# Minibinder Replacements Against Bacterioferritin

The target is bacterioferritin, a bacterial protein, and the binder is a small helical protein.

Target sequence: MPHFVQDVEQIRQRAASKLAQGPVTEGYRGDVEKTINILNEALATEIVCVLRYMHHYFMATGVHGKSVADEFKEHADSEREHADLIAQRIQQLGGKPDFNPRSLLQRSVSQYVEGETLAQMIREDLIAERIVIEVYQEMIRYFGNNDPTTRTMIEQILRDEEEHANDLADLLYITDPRTGEAQGQDPGTDPLHRQEQTQEEDTRQAVQEERKQKKPAA

Starting binder, the first parent: DDEFTPEEEEELRRFLRTFASPLSREYRKGNLSKETVAWDIRLLAKLMAAAFDDEALDAYFEDIYREL

Predicted starting complex, target first:
């Protein structure tokens, strides 16, 4: 019975050459340089997502803010994992993951927006997730059968981003049952924003008192 | 080989300090794992390395690690 691929002997000869290229064989049907560029856009996007979610986590402390802050932290954890996967794939393809801050925000497809109220933070995170969903769907279509490893990685990431968008939509509904429209976007009228500011001050005071009461360990 | 202007460099330094302080505070409160903080510190280090010379980089890392 012949093998599924009839050129097995020629495959061996190609596989034995250029061993330093590791998993990138001559049978790779993608465009390595274009793929690295696309993945560096995704990497920048994930980095910006980590920064945006962590800032929102820092700002979301308070009476109602704890459960929302926990969601922001969990989403940030997910985005860190995505960044690691993308960076590892760039390295496998022989590229350099791009962490240069000079063009970070330009390379990212989503934006770094801090927001002034809890509802604004949730809304901006949901907008960013929906942008990422659209862009990653395009990346999946582009990679197709030409780079199934990269496609599969982006598909897993996309599933996480869709879950994040669903979670944020639920949070937005809870914080403004009138569908998350601009009701109460004035920072002075959002009770969660006021609680967050007060709790942040209490947290700073607690840290300072803990340092004063902590036995010499520094 | 892009270089930051002095104004851009100062904005990046201010951002990094503003981010690092709450990160350290949340770690001390037990709200962030050591692995999470290490990841974020490594990210900050890569961002600083792209923006600053080695001497400034050493100073920023020493300050950050002392707070951990």
């Amino acid at each position: 019975m012949p093998h599924f691929v009839q050129d097995v002997e020629q495959i061996r000869q190609r596989a034995a050459s250029k061993l330093a290229q590791g998993p990138v064989t001559e049978g790779y049907r993608g465009d390595v340089e274009k793929t690295i560029n696309i993945l560096n856009e995704a990497l920048a996007t994930e980095i910006v997502c980590v920064l945006r979610y962590m800032h929102h986590y820092f700002m979301a402390t308070g009476v109602h803010g704890k459960s929302v802050a926990d969601e922001f932290k969990e989403h940030a954890d997910s985005e860190r994992e995505h960044a690691d996967l993308i960076a590892q794939r760039i390295q496998q393809l022989g590229g350099k993951p791009d962490f240069n801050p000079r063009s970070l925000l330009q390379r990212s497809v989503s934006q770094y927006v801090e927001g002034e109220t809890l509802a604004q933070m949730i809304r901006e995170d949901l907008i960013a997730e929906r942008i990422v969903i659209e862009v990653y769907q395009e990346m999946i279509r582009y990679f197709g059968n030409n780079d199934p490893t990269t496609r599969t990685m982006i598909e897993q990431i996309l599933r996480d981003e869709e879950e994040h968008a669903n979670d944020l939509a639920d949070l937005l509904y809870i914080t403004d049952p009138r569908t998350g429209e601009a009701q109460g976007q004035d920072p002075g009228t959002d009770p969660l924003h006021r609680q967050e500011q007060t709790q942040e001050e209490d947290t700073r005071q607690a840290v300072q008192e803990e340092r004063k009461q902590k036995k010499p360990a520094a | 080989d892009d270089e930051f202007t002095p104004e851009e460099e100062e904005e990046l330094r201010r951002f990094l300090r503003t981010f690092a302080s709450p990160l350290s505070r949340e770690y001390r409160k037990g709200n962030l794992s050591k692995e999470t903080v290490a990841w974020d510190i490594r990210l900050l280090a890569k961002l600083m390395a792209a923006a600053f010379d080695d001497e400034a980089l050493d100073a920023y890392f020493e300050d950050i690690y002392r707070e951990l």

Nothing here was measured in a laboratory: the structures are computed models, and each effect was judged by how well a structure prediction model rated the interface.

## 1. D40E

The first variant replaced the binder's D40, in helix 2, with glutamate, and its predicted binding was far weaker than the parent's. In the parent, D40 formed a salt bridge with the target's R80. With E40, the model could no longer settle on a reliable placement for the binder, so no replacement contact can be described. Both side chains carry a negative charge, but glutamate is longer. The likely inference is that this site depends on side-chain length as well as charge. The parent was kept, with D40 in place.

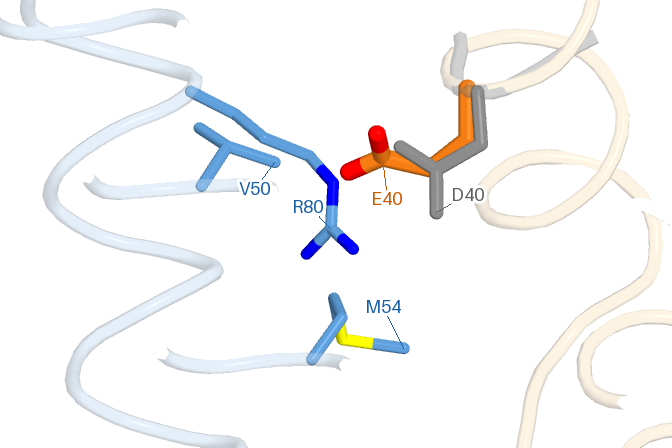
D40E laid onto the earlier design's pose, with the old side chain in gray, the new one in orange and target residues V50, M54 and R80 in blue. In every panel, a dashed line is a polar contact in that particular model; the description keeps to bonds found in a majority of the models.

## 2. E26A

Replacing the binder's E26 with alanine, near the end of helix 1, made the variant underperform the parent by a wide margin in silico. E26 had done two jobs: it hydrogen-bonded to the target's Y57 and packed against Y57 and F58. The model gave no dependable arrangement for the alanine variant. Alanine's short, nonpolar side chain cannot make a side-chain hydrogen bond and offers little surface for packing, which probably explains much of the loss. E26 stayed in the parent.

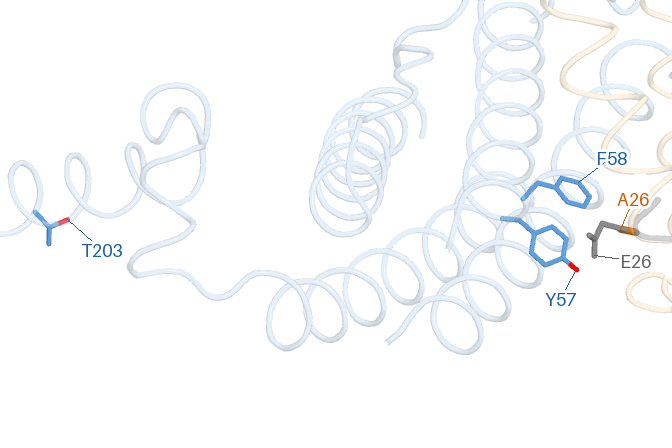
E26A, shown with target residues Y57, F58 and T203.

## 3. N31P

This variant put proline at the binder's N31, in the loop between the two helices. It came out far behind in the prediction. The parent's N31 used its backbone, not its side chain, to hydrogen-bond to the target's K73. After the replacement, the binder's position on the target became uncertain. Proline's ring restricts the backbone, so a plausible inference is that the loop could no longer adopt the shape this contact needs. The next variant again started from the unchanged parent.

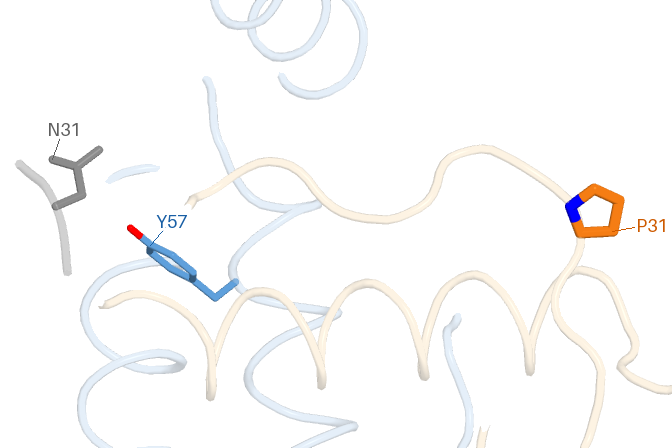
N31P laid onto the earlier design's pose, with target residue Y57.

## 4. T36Y

The binder's T36, in helix 2, was replaced with tyrosine, and predicted binding became much weaker. T36 had made only marginal contact with the target's D77 and R80, so little direct interaction was at stake. Even so, the variant had no trustworthy predicted pose. Tyrosine is far bulkier than threonine, and crowding is a reasonable inference, though the parent's contacts alone do not prove it. T36 was retained.

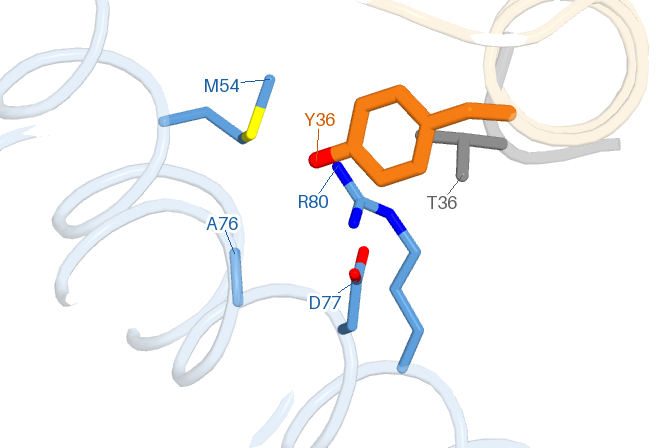
T36Y laid onto the earlier design's pose, with target residues M54, A76, D77 and R80.

## 5. T36R

The same binder position then received arginine, which is long and positively charged. This variant also underperformed the parent heavily in silico. The starting point was the same slight contact with the target's D77 and R80, and once more the model did not commit to a binding arrangement. Arginine could in principle attract D77 and repel R80, so charge gives no clear account. What arginine shares with tyrosine is size, which fits the inference that this spot has little room. The parent still carried T36.

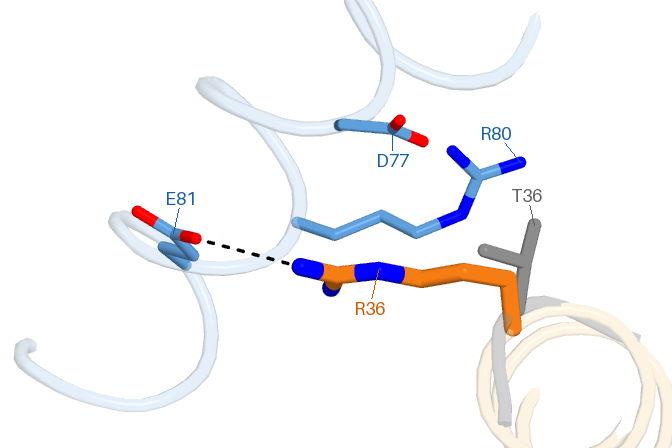
T36R, shown with target residues D77, R80 and E81.

## 6. N31D

Back in the loop, aspartate replaced the binder's N31, and the variant fell far behind the parent in the prediction. The two side chains are similar in size, but aspartate adds a negative charge. The parent's link to the target's K73 came from the backbone at this position, and the variant's pose was too uncertain to show whether it survived. A negative charge near a lysine might have been expected to help, so the contacts do not explain this result. N31 remained.

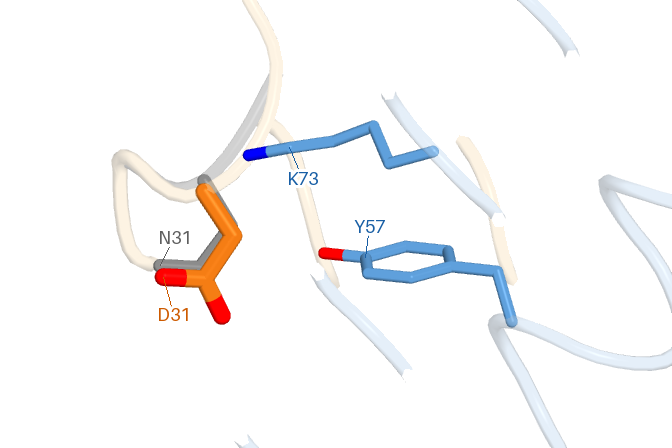
N31D laid onto the earlier design's pose, with target residues Y57 and K73.

## 7. W39K

Lysine took the place of the binder's W39, in helix 2, and predicted binding dropped sharply. W39 had been one of the broadest contacts in the parent, packing against the target's V50, R80, A83 and D84 and also hydrogen-bonding to D84. The lysine variant had no pose that the model supported with confidence. Lysine lacks tryptophan's wide aromatic surface, and losing that surface is the likeliest reason for the decline. W39 was carried on in the parent.

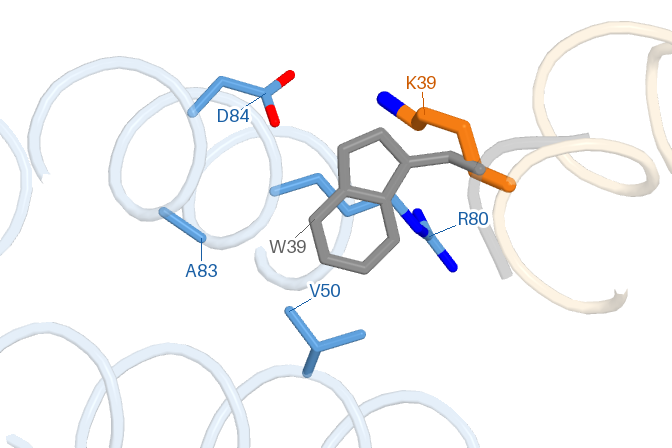
W39K laid onto the earlier design's pose, with target residues V50, R80, A83 and D84.

## 8. L12V

In helix 1, valine replaced the binder's L12, and the variant came out level with the parent in the prediction. L12 had only grazed the target's P101, and V12 made no lasting contact with the target at all. Elsewhere, the backbone of the binder's D2 gained a hydrogen bond to the target's R102. Because L12 contributed so little contact, it is unsurprising that a slightly smaller nonpolar side chain was tolerated. With no advantage shown, the variant was not adopted and L12 stayed.

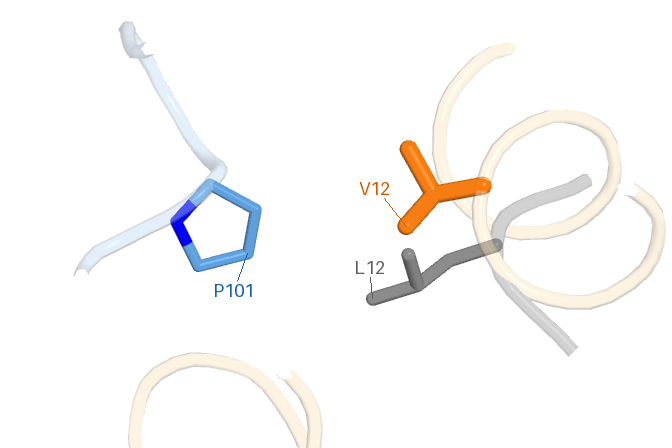
L12V, shown with target residue P101.

## 9. F15H

Histidine replaced the binder's F15, in helix 1, and the variant was predicted to bind much more weakly than the parent. F15 had packed against the target's L51, a contact between two nonpolar side chains. With H15, the model lost confidence in where the binder sat. Histidine is also aromatic but more polar, so the probable inference is that it is a poorer partner for a leucine. F15 was left in the parent.

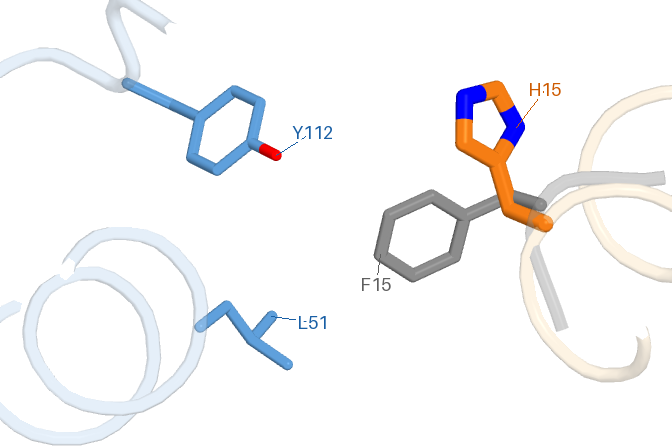
F15H, shown with target residues L51 and Y112.

## 10. P22N

Asparagine replaced the binder's P22, in helix 1, and the variant outperformed the parent by a large margin in silico. Both P22 and N22 packed against the target's F58, so the direct contact was preserved. The binder's L43, in helix 2, also gained packing against the target's L51. Proline generally fits poorly within a helix, and relief of that strain may have helped, but the contacts do not account for the size of the gain. This variant became the new parent, so N22 was present in what followed.

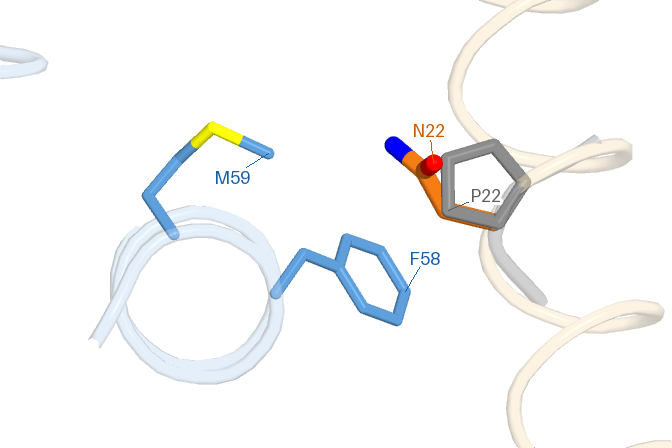
P22N, shown with target residues F58 and M59.

## 11. L23K

Next to the new N22, the binder's L23 was replaced with lysine. The variant came out far behind the updated parent in the prediction. L23 had packed against the target's F58, whereas the lysine variant yielded no pose firm enough to interpret. Exchanging a nonpolar side chain for a charged one beside a phenylalanine probably weakened the greasy contact there. The parent kept L23 along with N22.

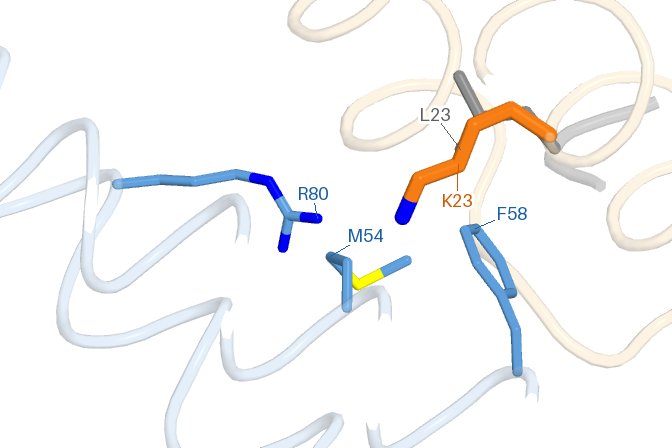
L23K laid onto the earlier design's pose, with target residues M54, F58 and R80.

## 12. E26Q

The binder's E26 was revisited, this time with glutamine, and predicted binding was stronger than the parent's. Q26 kept everything E26 had done: the hydrogen bond to the target's Y57 and the packing against Y57 and F58. One contact was lost elsewhere, between the binder's L47 and the target's F99. Glutamine is close to glutamate in size but uncharged, so the inference is that this site needs a polar side chain with reach, not a negative charge. The variant became the parent, now carrying both N22 and Q26.

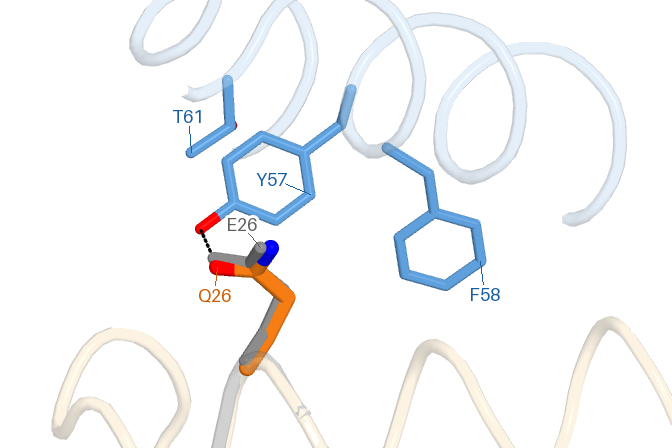
E26Q, shown with target residues Y57, F58 and T61.

## 13. F4L

Leucine replaced the binder's F4, in the loop before helix 1, and the variant underperformed the parent in silico, by a plain rather than a drastic margin. F4 had packed against the target's P101 and R102, while L4 kept only R102. Two contacts appeared elsewhere: the binder's F15 with the target's Y112, and the binder's L47 with P101. These did not make up the difference in the prediction. Leucine lacks phenylalanine's flat aromatic ring, which may be why it covered less of the target. F4 was retained.

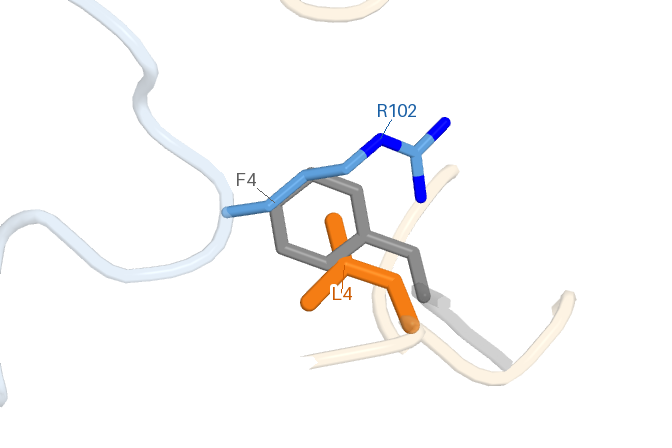
F4L, with the old binder laid onto the new pose and target residue R102 drawn.

## 14. L32I

Isoleucine replaced the binder's L32, in the loop leading to helix 2, and predicted binding was far weaker. L32 had packed against the target's M54, Y57 and K73. I32 still reached Y57 and K73 but lost M54. The two side chains have the same number of atoms and are both nonpolar, differing in where they branch. That makes shape the likely issue, although one lost contact seems a small cause for so large a drop. The parent continued with L32.

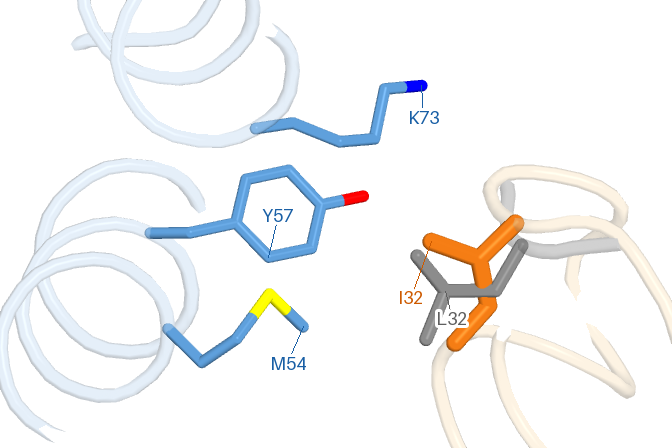
L32I, shown with target residues M54, Y57 and K73.

## 15. L43A

Alanine replaced the binder's L43, in helix 2, and the variant came out far behind in the prediction. In the parent, L43 packed against three target residues, I47, L51 and F99. No well-supported pose emerged for the variant. Alanine is much smaller, so the natural inference is that it left this nonpolar patch poorly filled. The parent was unchanged.

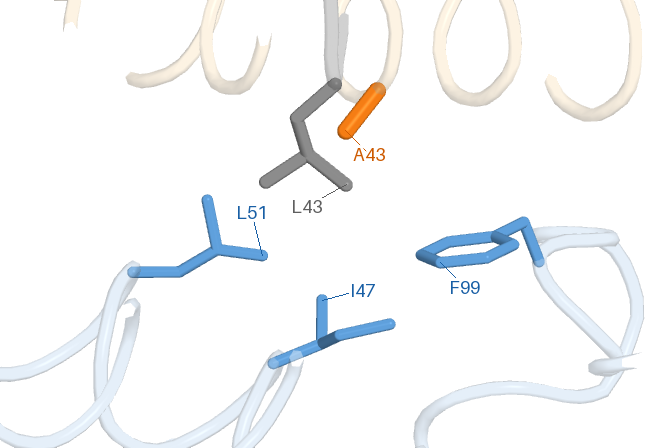
L43A, shown with target residues I47, L51 and F99.

## The final design

The overall best was the parent carrying P22N/E26Q. Its predicted binding was much stronger than that of the starting design, and its modelled interface was confident.

Final binder: DDEFTPEEEEELRRFLRTFASNLSRQYRKGNLSKETVAWDIRLLAKLMAAAFDDEALDAYFEDIYREL

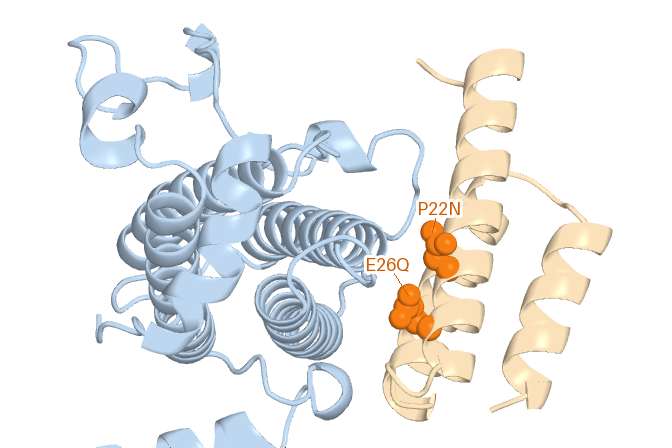
The whole final complex, with the target in pale blue, the binder in pale orange and the side chains that differ from the start as orange spheres.

## What this target wants from a binder

The predictions favor a nonpolar core set between charged and polar anchors. From helix 1, F15 faces the target's L51, and L23 faces F58. From helix 2, L43 fills the space around I47, L51 and F99. Polar or charged side chains at 15 and 23, and a much smaller one at 43, were all strongly disfavored. At 32, leucine was preferred even to isoleucine, so a similar nonpolar side chain is not automatically equivalent.

Around the target's R80 and D84, the predictions favor a broad aromatic residue at 39 and aspartate at 40. Lysine at 39 and the longer glutamate at 40 both did badly. At 36, a small residue looks safest, since both large replacements failed in the prediction.

Near the target's Y57 and F58, position 26 favors a long polar side chain. Glutamine was preferred to glutamate, and alanine did poorly. At 22, asparagine was strongly favored over proline, though the reason is uncertain and no other residue was tried there.

In the loops, it seems best to keep N31, whose backbone meets K73, because proline and aspartate were both unfavorable. An aromatic residue at 4 suits P101 and R102 better than leucine. Position 12 appears more forgiving, at least between leucine and valine.